Researcher: The target is human Centromere protein M: MSVLRPLDKLPGLNTATILLVGTEDALLQQLADSMLKEDCASELKVHLAKSLPLPSSVNRPRIDLIVFVVNLHSKYSLQNTEESLRHVDASFFLGKVCFLATGAGRESHCSIHRHTVVKLAHTYQSPLLYCDLEVEGFRATMAQRLVRVLQICAGHVPGVSALNLLSLLRSSEGPSLEDL

The starting minibinder is: GRLVKLPKIYLRLLARAFKEYGGKENTGWLVNEEEEEEVFLVDEEKFIRFLQRLQRLVEEAERNQ

In silico complex, binder last:
């Protein structure tokens, strides 16, 4: 069963829809609020879910980008993400999935989960971003970045596609994190 | 051409999606199921063309819903 049905290619030509998935309800809402404050040409829609698959009774518009928000201090958060990924349609792994790790403050707990998240992002060839979402300034900067990525995934940026962005990220990466 | 290392799991997902979205071409060059390696070396230009074709199949399927 796929994560989302492609229900609607016809809601406003300018709609860009993101799904935030994670167990940190307050952080997801705060990030969504920050994204919705951004002044951009696209009509932004933000959906929140604790996990995937979505309830069968939920009727959602087409999703252009999925972001998994992972708390590096929570084994539950990581396990939830791993399980949810099993329910993502393979077409999203063409550059329409992103991982956002938060909570990288405490090194002893963070190191084990950070390694796992790095491996996970590599396995699915998807970007991994870090942000202390509890800090408003960092959250606002990340929200701005995610709006730009979302616009690319929704096809609202001339000459740039999700596939092009993914290829550029792979070619511009420094040494593999696995080499460290 | 240039070779890139890609995870076996990722390549399997893409090959499966290709068939599900109506791709007819042989994808054996993408995944060698007999090897135990976790990553495969894949020709970069050939892989990019495959991704573009897969994206087109996905877009076509979504347009027809």
């Amino acid at each position: 069963m796929s994560v989302l049905r492609p229900l609607d290619k016809l809601p406003g030509l300018n709609t860009a829809t993101i799904l935030l998935v994670g167990t940190e309800d307050a952080l997801l809402q705060q990030l969504a609020d920050s994204m919705l404050k951004e002044d951009c040409a696209s009509e932004l829609k933000v959906h929140l879910a604790k996990s995937l698959p979505l309830p069968s009774s939920v009727n959602r518009p087409r999703i252009d980008l999925i972001v998994f928000v992972v708390n590096l201090h929570s084994k539950y958060s990581l396990q939830n993400t791993e399980e949810s990924l099993r329910h993502v349609d393979a077409s999203f792994f063409l550059g329409k999935v992103c991982f956002l790790a938060t909570g990288a403050g405490r090194e002893s707990h963070c190191s084990i989960h950070r390694h796992t998240v790095v491996k996970l992002a590599h396995t699915y060839q998807s970007p991994l971003l870090y942000c202390d979402l509890e800090v408003e300034g960092f959250r606002a900067t990340m929200a701005q970045r995610l709006v730009r990525v979302l616009q690319i995934c929704a096809g609202h940026v001339p000459g740039v596609s999700a596939l092009n962005l993914l290829s550029l990220l792979r070619s511009s990466e420094g040494p593999s994190l696995e080499d460290l | 051409g240039r070779l890139v290392k890609l995870p076996k799991i990722y390549l399997r997902l893409l090959a499966r999606a290709f068939k599900e979205y109506g791709g007819k071409e042989n994808t054996g060059w993408l995944v060698n199921e007999e090897e135990e390696e976790e990553v495969f070396l894949v020709d970069e230009e050939k892989f990019i063309r495959f991704l573009q074709r897969l994206q087109r199949l996905v877009e076509e399927a979504e347009r027809n819903q």

Modeller: All structures and effects on binding discussed here are computed predictions, not measurements.

Researcher: What do L6->Y, in a binder loop, and I9->P, in helix 1, do?

Modeller: Predicted affinity rises slightly, and this mutant becomes the incumbent, the design to build on. Y6 keeps leucine's contact with target Q125 and also reaches target R170, while P9 only grazes target T123, where isoleucine packs. The larger ring may supply the gain, but the two effects are not separated.

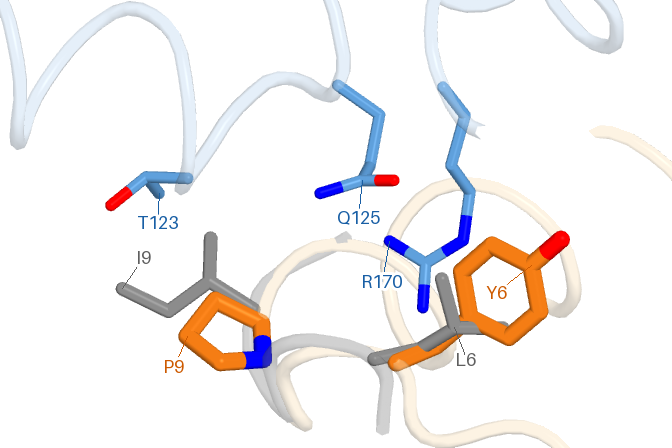
L6->Y and I9->P with target T123, Q125 and R170, showing old side chains in gray, new ones in orange and target residues in blue. Throughout, dashed lines are the polar contacts of just the one model drawn; some don't hold up in repeat predictions, and the text doesn't count them.

Researcher: What about K5->L in strand 1 with A17->M in helix 1?

Modeller: Predicted affinity falls sharply, and no reliable pose emerges. In the incumbent, K5 has no steady contact and A17 just brushes target A90. Methionine might crowd that spot, though either substitution could be responsible.

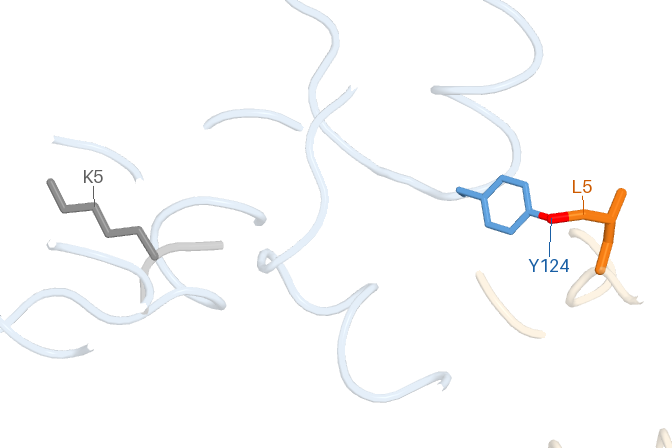
K5->L with target Y124, the old binder overlaid on the new pose.

Researcher: And K5->N with L54->Y in helix 2?

Modeller: There is a large fall in predicted affinity, with the binder's placement uncertain. L54 normally rests against target L94, and a bulky ring with a polar hydroxyl may suit that hydrophobic contact poorly. K5->N could also contribute.

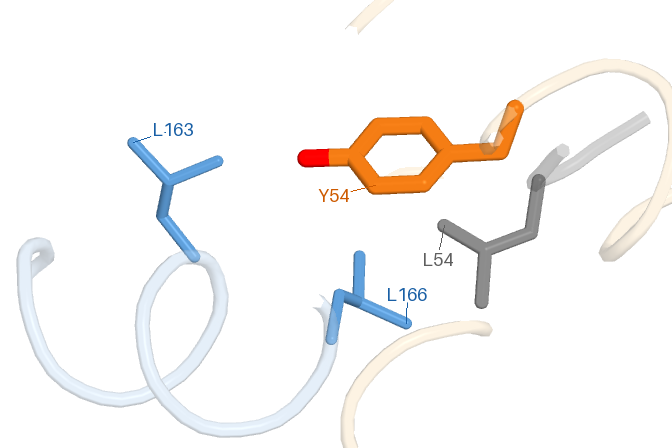
L54->Y with target L163 and L166, the old binder overlaid on the new pose.

Researcher: How do P9->N in helix 1 and Q55->L in helix 2 fare?

Modeller: Predicted affinity falls steeply. The incumbent's P9 lightly touches target T123, and its Q55 lies against target L163. Leucine would seem a natural partner for another leucine, but without a trustworthy pose the contacts cannot explain the loss.

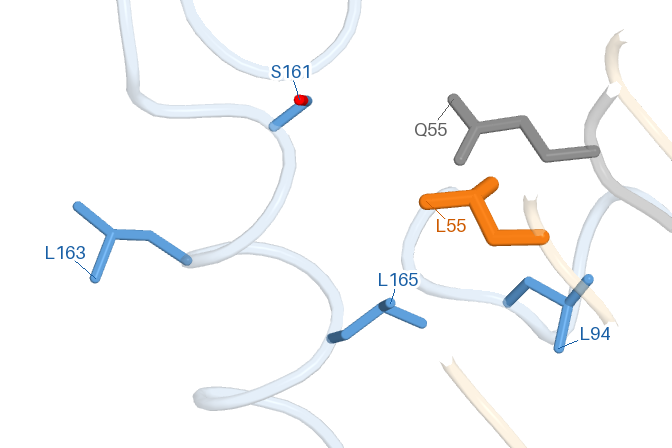
Q55->L with target L94, S161, L163 and L165.

Researcher: What if K5->N comes with Y21->H in helix 1?

Modeller: Predicted affinity falls. Y21 hydrogen-bonds to target D89 and packs against target D89 and S91, whereas the shorter histidine scarcely reaches the aspartate. That loss plausibly outweighs several gains: N5 makes a backbone hydrogen bond with target R170, binder Q52 settles against target L163, and binder E20 no longer sits near the like charge of target D89.

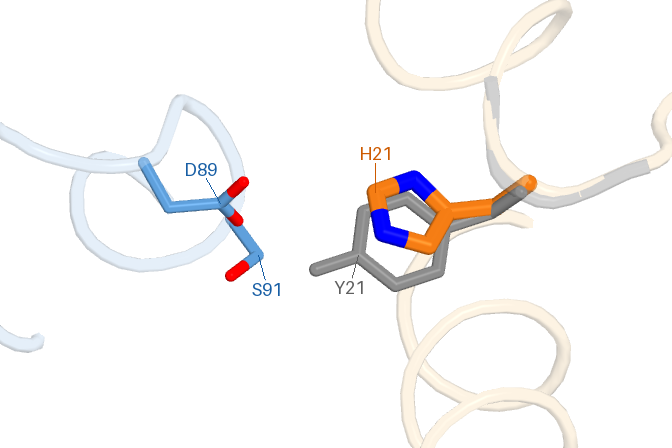
Y21->H with target D89 and S91.

Researcher: What happens with L51->R and Q52->A, neighbours in helix 2?

Modeller: The pair brings a sharp fall in predicted affinity and leaves no dependable pose. Beforehand, L51 packs against target L163 and Q52 skims it. Putting a charge at a hydrophobic contact could hurt, as could trimming the glutamine.

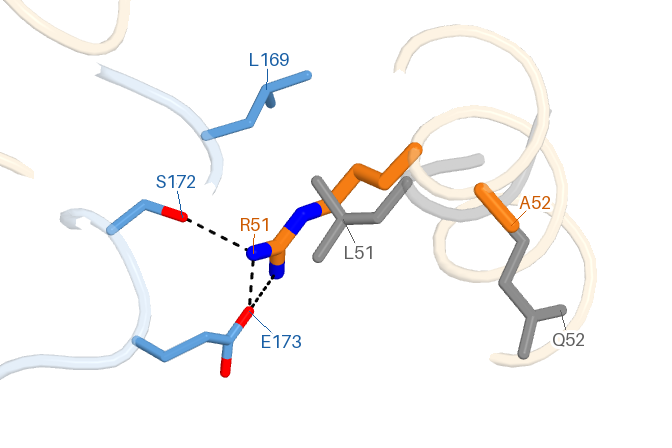
L51->R and Q52->A with target L169, S172 and E173, the old binder overlaid on the new pose.

Researcher: Suppose P9->I restores the helix 1 isoleucine, alongside L54->F in helix 2?

Modeller: Predicted affinity holds about level, so the incumbent stays. F54 keeps the contact with target L94, suggesting room for a nonpolar ring, while I9 finds no steady partner. The pose shifts: binder R2 forms a salt bridge with target E178, and binder K5 and E44 meet target L180 and L177, respectively. In exchange, binder Y6 loses target R170, and binder L13 loses target A90 and F93.

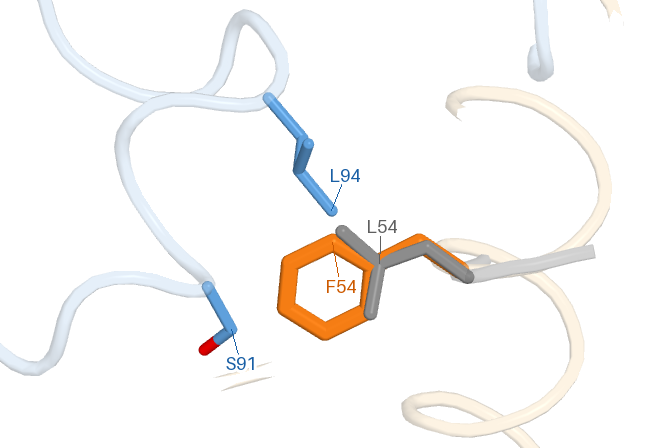
L54->F with target S91 and L94.

Researcher: What comes of L14->M and Y21->S, both in helix 1?

Modeller: Predicted affinity falls a long way, and the binding pose is unresolved. L14 only grazes target L94, but Y21 engages target D89 and S91. Serine is probably too short to replace it, which fits the histidine result, although neither mutant changes Y21 alone.

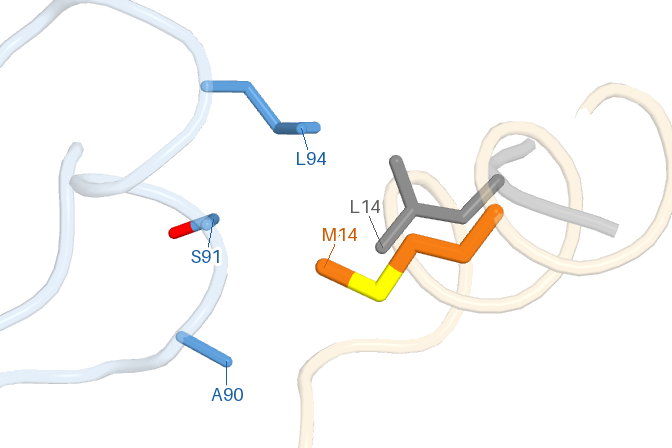
L14->M with target A90, S91 and L94, the old binder overlaid on the new pose.

Researcher: And V4->R in strand 1 with Q52->Y in helix 2?

Modeller: Predicted affinity falls heavily. V4 has no steady target contact, Q52 merely brushes target L163, and the mutant cannot be placed reliably, so the contacts offer little explanation.

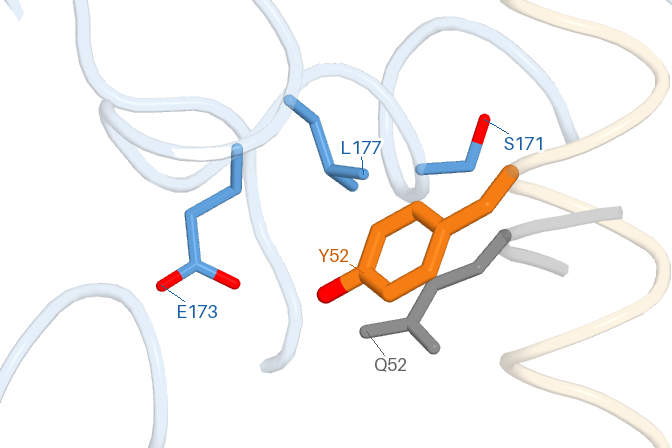
Q52->Y with target S171, E173 and L177, the old binder overlaid on the new pose.

Researcher: How does L51->R do when paired with L3->K in strand 1?

Modeller: Predicted affinity is essentially unchanged, and neither substitution is kept. Position 3 has no steady contact either way. R51 still packs against target L163, adds target L94 and hydrogen-bonds to target S167, but it and binder R2 lie near the like charge of target R170. Binder L14 and A17 gain packing against target L94 and A90, respectively. Arginine's long aliphatic stem can apparently stand in for leucine, which casts suspicion on Q52->A in the earlier pair.

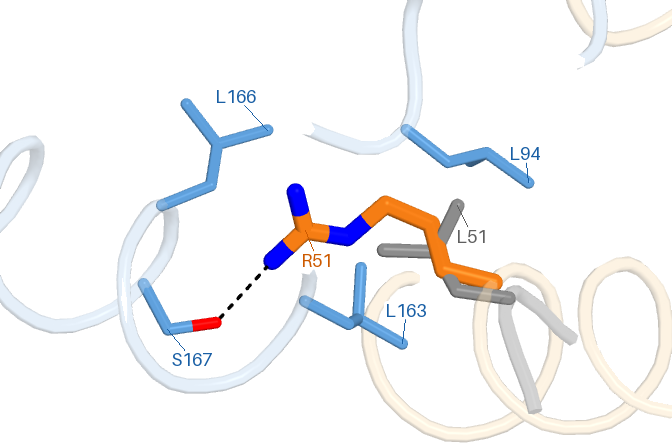
L51->R with target L94, L163, L166 and S167.

Researcher: What about the loop substitutions N26->S and G28->A?

Modeller: A slight rise in predicted affinity makes this the new incumbent. Neither position steadily touches the target before or after, so contacts do not explain it. Replacing flexible glycine might steady the loop, but that is conjecture.

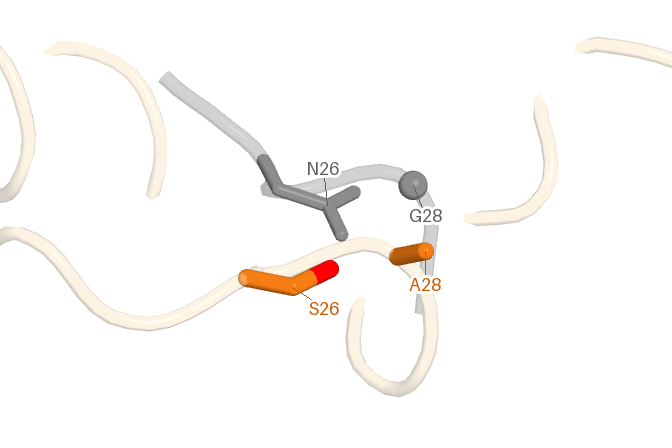
N26->S and G28->A, with no target residue near enough to draw.

Researcher: And E37->D with V39->E, also at loop positions?

Modeller: Predicted affinity barely moves, and the incumbent stands. Position 37 remains without a partner, while E39 makes a hydrogen bond to target H122 that valine's side chain cannot. Binder E20 gains a salt bridge to target R5, which binder Y21 also packs against and hydrogen-bonds to. However, binder L51 loses target L163, perhaps offsetting these gains.

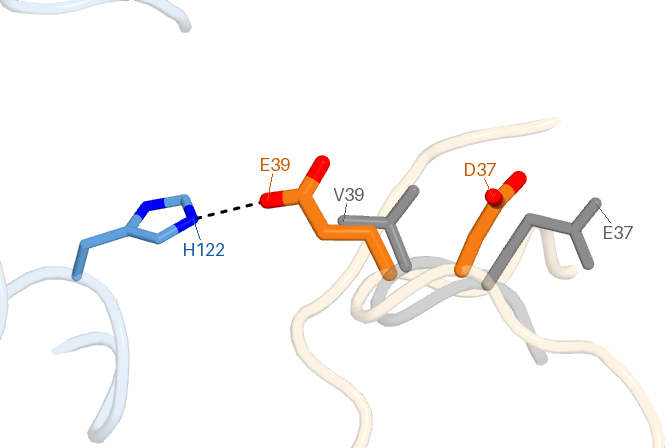
V39->E and E37->D with target H122.

Researcher: What do L41->E in strand 2 and R56->K in helix 2 do?

Modeller: They leave predicted affinity about the same and are not carried forward. Neither position has a steady target contact in either form. Binder A61 newly rests against target L7, without evident benefit.

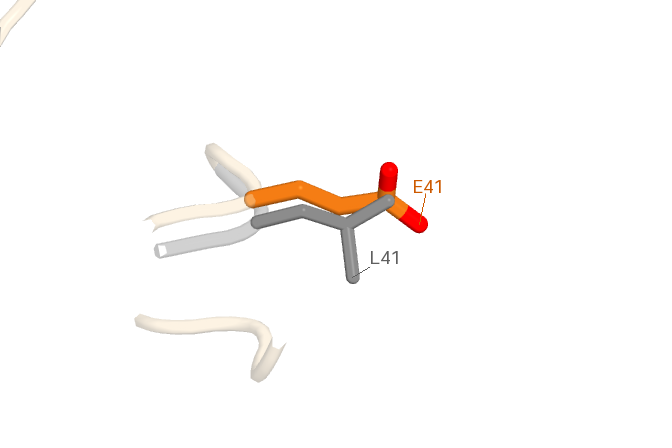
L41->E, with no target residue near enough to draw.

Researcher: How about Y10->V in helix 1 with Q55->Y in helix 2?

Modeller: Predicted affinity falls sharply, with no credible pose. Y10 hydrogen-bonds to the backbone of target F93 and packs against target F93, Y124 and Q125. Valine has neither the reach nor the hydroxyl for that role. This is a likely cause, though replacing Q55 beside target L163 may matter too.

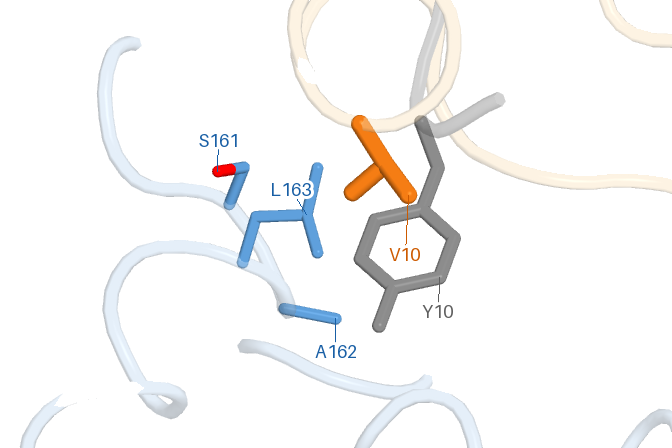
Y10->V with target S161, A162 and L163, the old binder overlaid on the new pose.

Researcher: What follows from E20->K in helix 1 and Q55->E in helix 2?

Modeller: Predicted affinity falls, even though K20 turns a like-charge encounter with target D89 into a salt bridge. E55 gives up glutamine's packing and only skims target L94, S161 and L163. A carboxylate beside that largely hydrophobic patch may cost more than the bridge returns. Mutants with leucine or tyrosine here also lose, so glutamine itself may fit best, though each carries a second substitution.

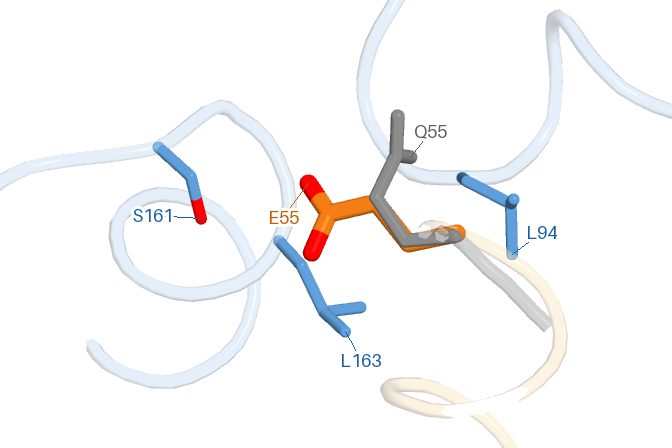
Q55->E with target L94, S161 and L163.

Researcher: And V39->E with F40->P, next to it in the loop?

Modeller: Predicted affinity rises, and this mutant becomes the incumbent. Where valine has no steady contact, E39 both hydrogen-bonds to target H122 and packs against it. Position 40 has no steady partner as either residue. Since V39->E brings no net gain alongside E37->D, proline may help by shaping the loop to present the glutamate, but the credit belongs to the pair.

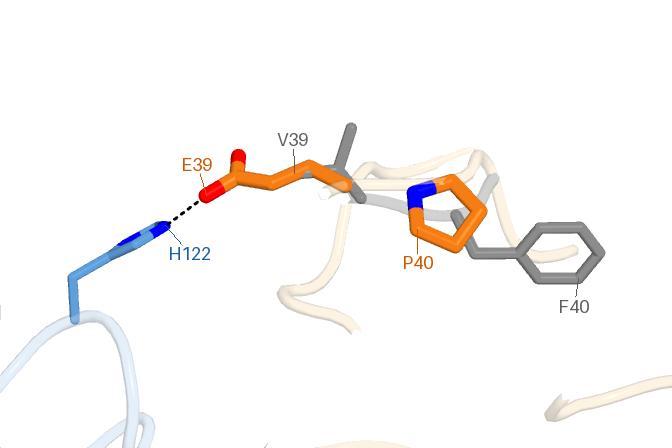
V39->E and F40->P with target H122.

Researcher: Which design comes out best overall?

Modeller: The one carrying L6->Y, I9->P, N26->S, G28->A, V39->E and F40->P. Its predicted affinity is far above the starting design's, and its interface is confidently modelled. Its sequence is: GRLVKYPKPYLRLLARAFKEYGGKESTAWLVNEEEEEEEPLVDEEKFIRFLQRLQRLVEEAERNQ

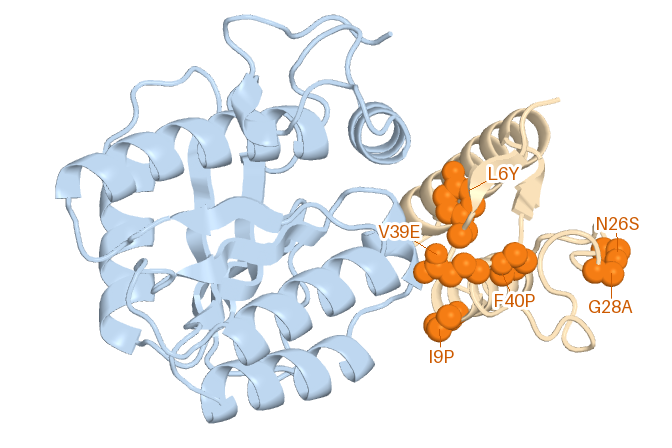
The whole final complex, with the target pale blue, the binder pale orange and side chains that differ from the start as orange spheres.

Researcher: So what does this target want from a binder?

Modeller: The predictions favor tyrosines that both pack and hydrogen-bond: Y6 at target Q125 and R170, Y10 at target F93, Y124 and Q125, and Y21 at target D89 and S91. Nonpolar side chains fill in around them. Binder P7 covers target H122, T123 and Q125, P9 meets target T123, and L13 lies against target A90, F93 and Y124. From helix 2, L54 rests on target L94 and V58 on target S91.

Glutamates complete the modelled interface: binder E39, with proline beside it, engages target H122, and binder E62 forms a salt bridge with target R62.

The predictions argue against shortening binder Y10 or Y21, and for caution with methionine at 17, tyrosine at 54 or replacing Q52 and Q55, although neither glutamine is among the final design's main contacts. All these warnings rest on paired substitutions. A new salt bridge or hydrogen bond does not ensure higher predicted affinity, and the favored designs keep their core packing as they add contacts.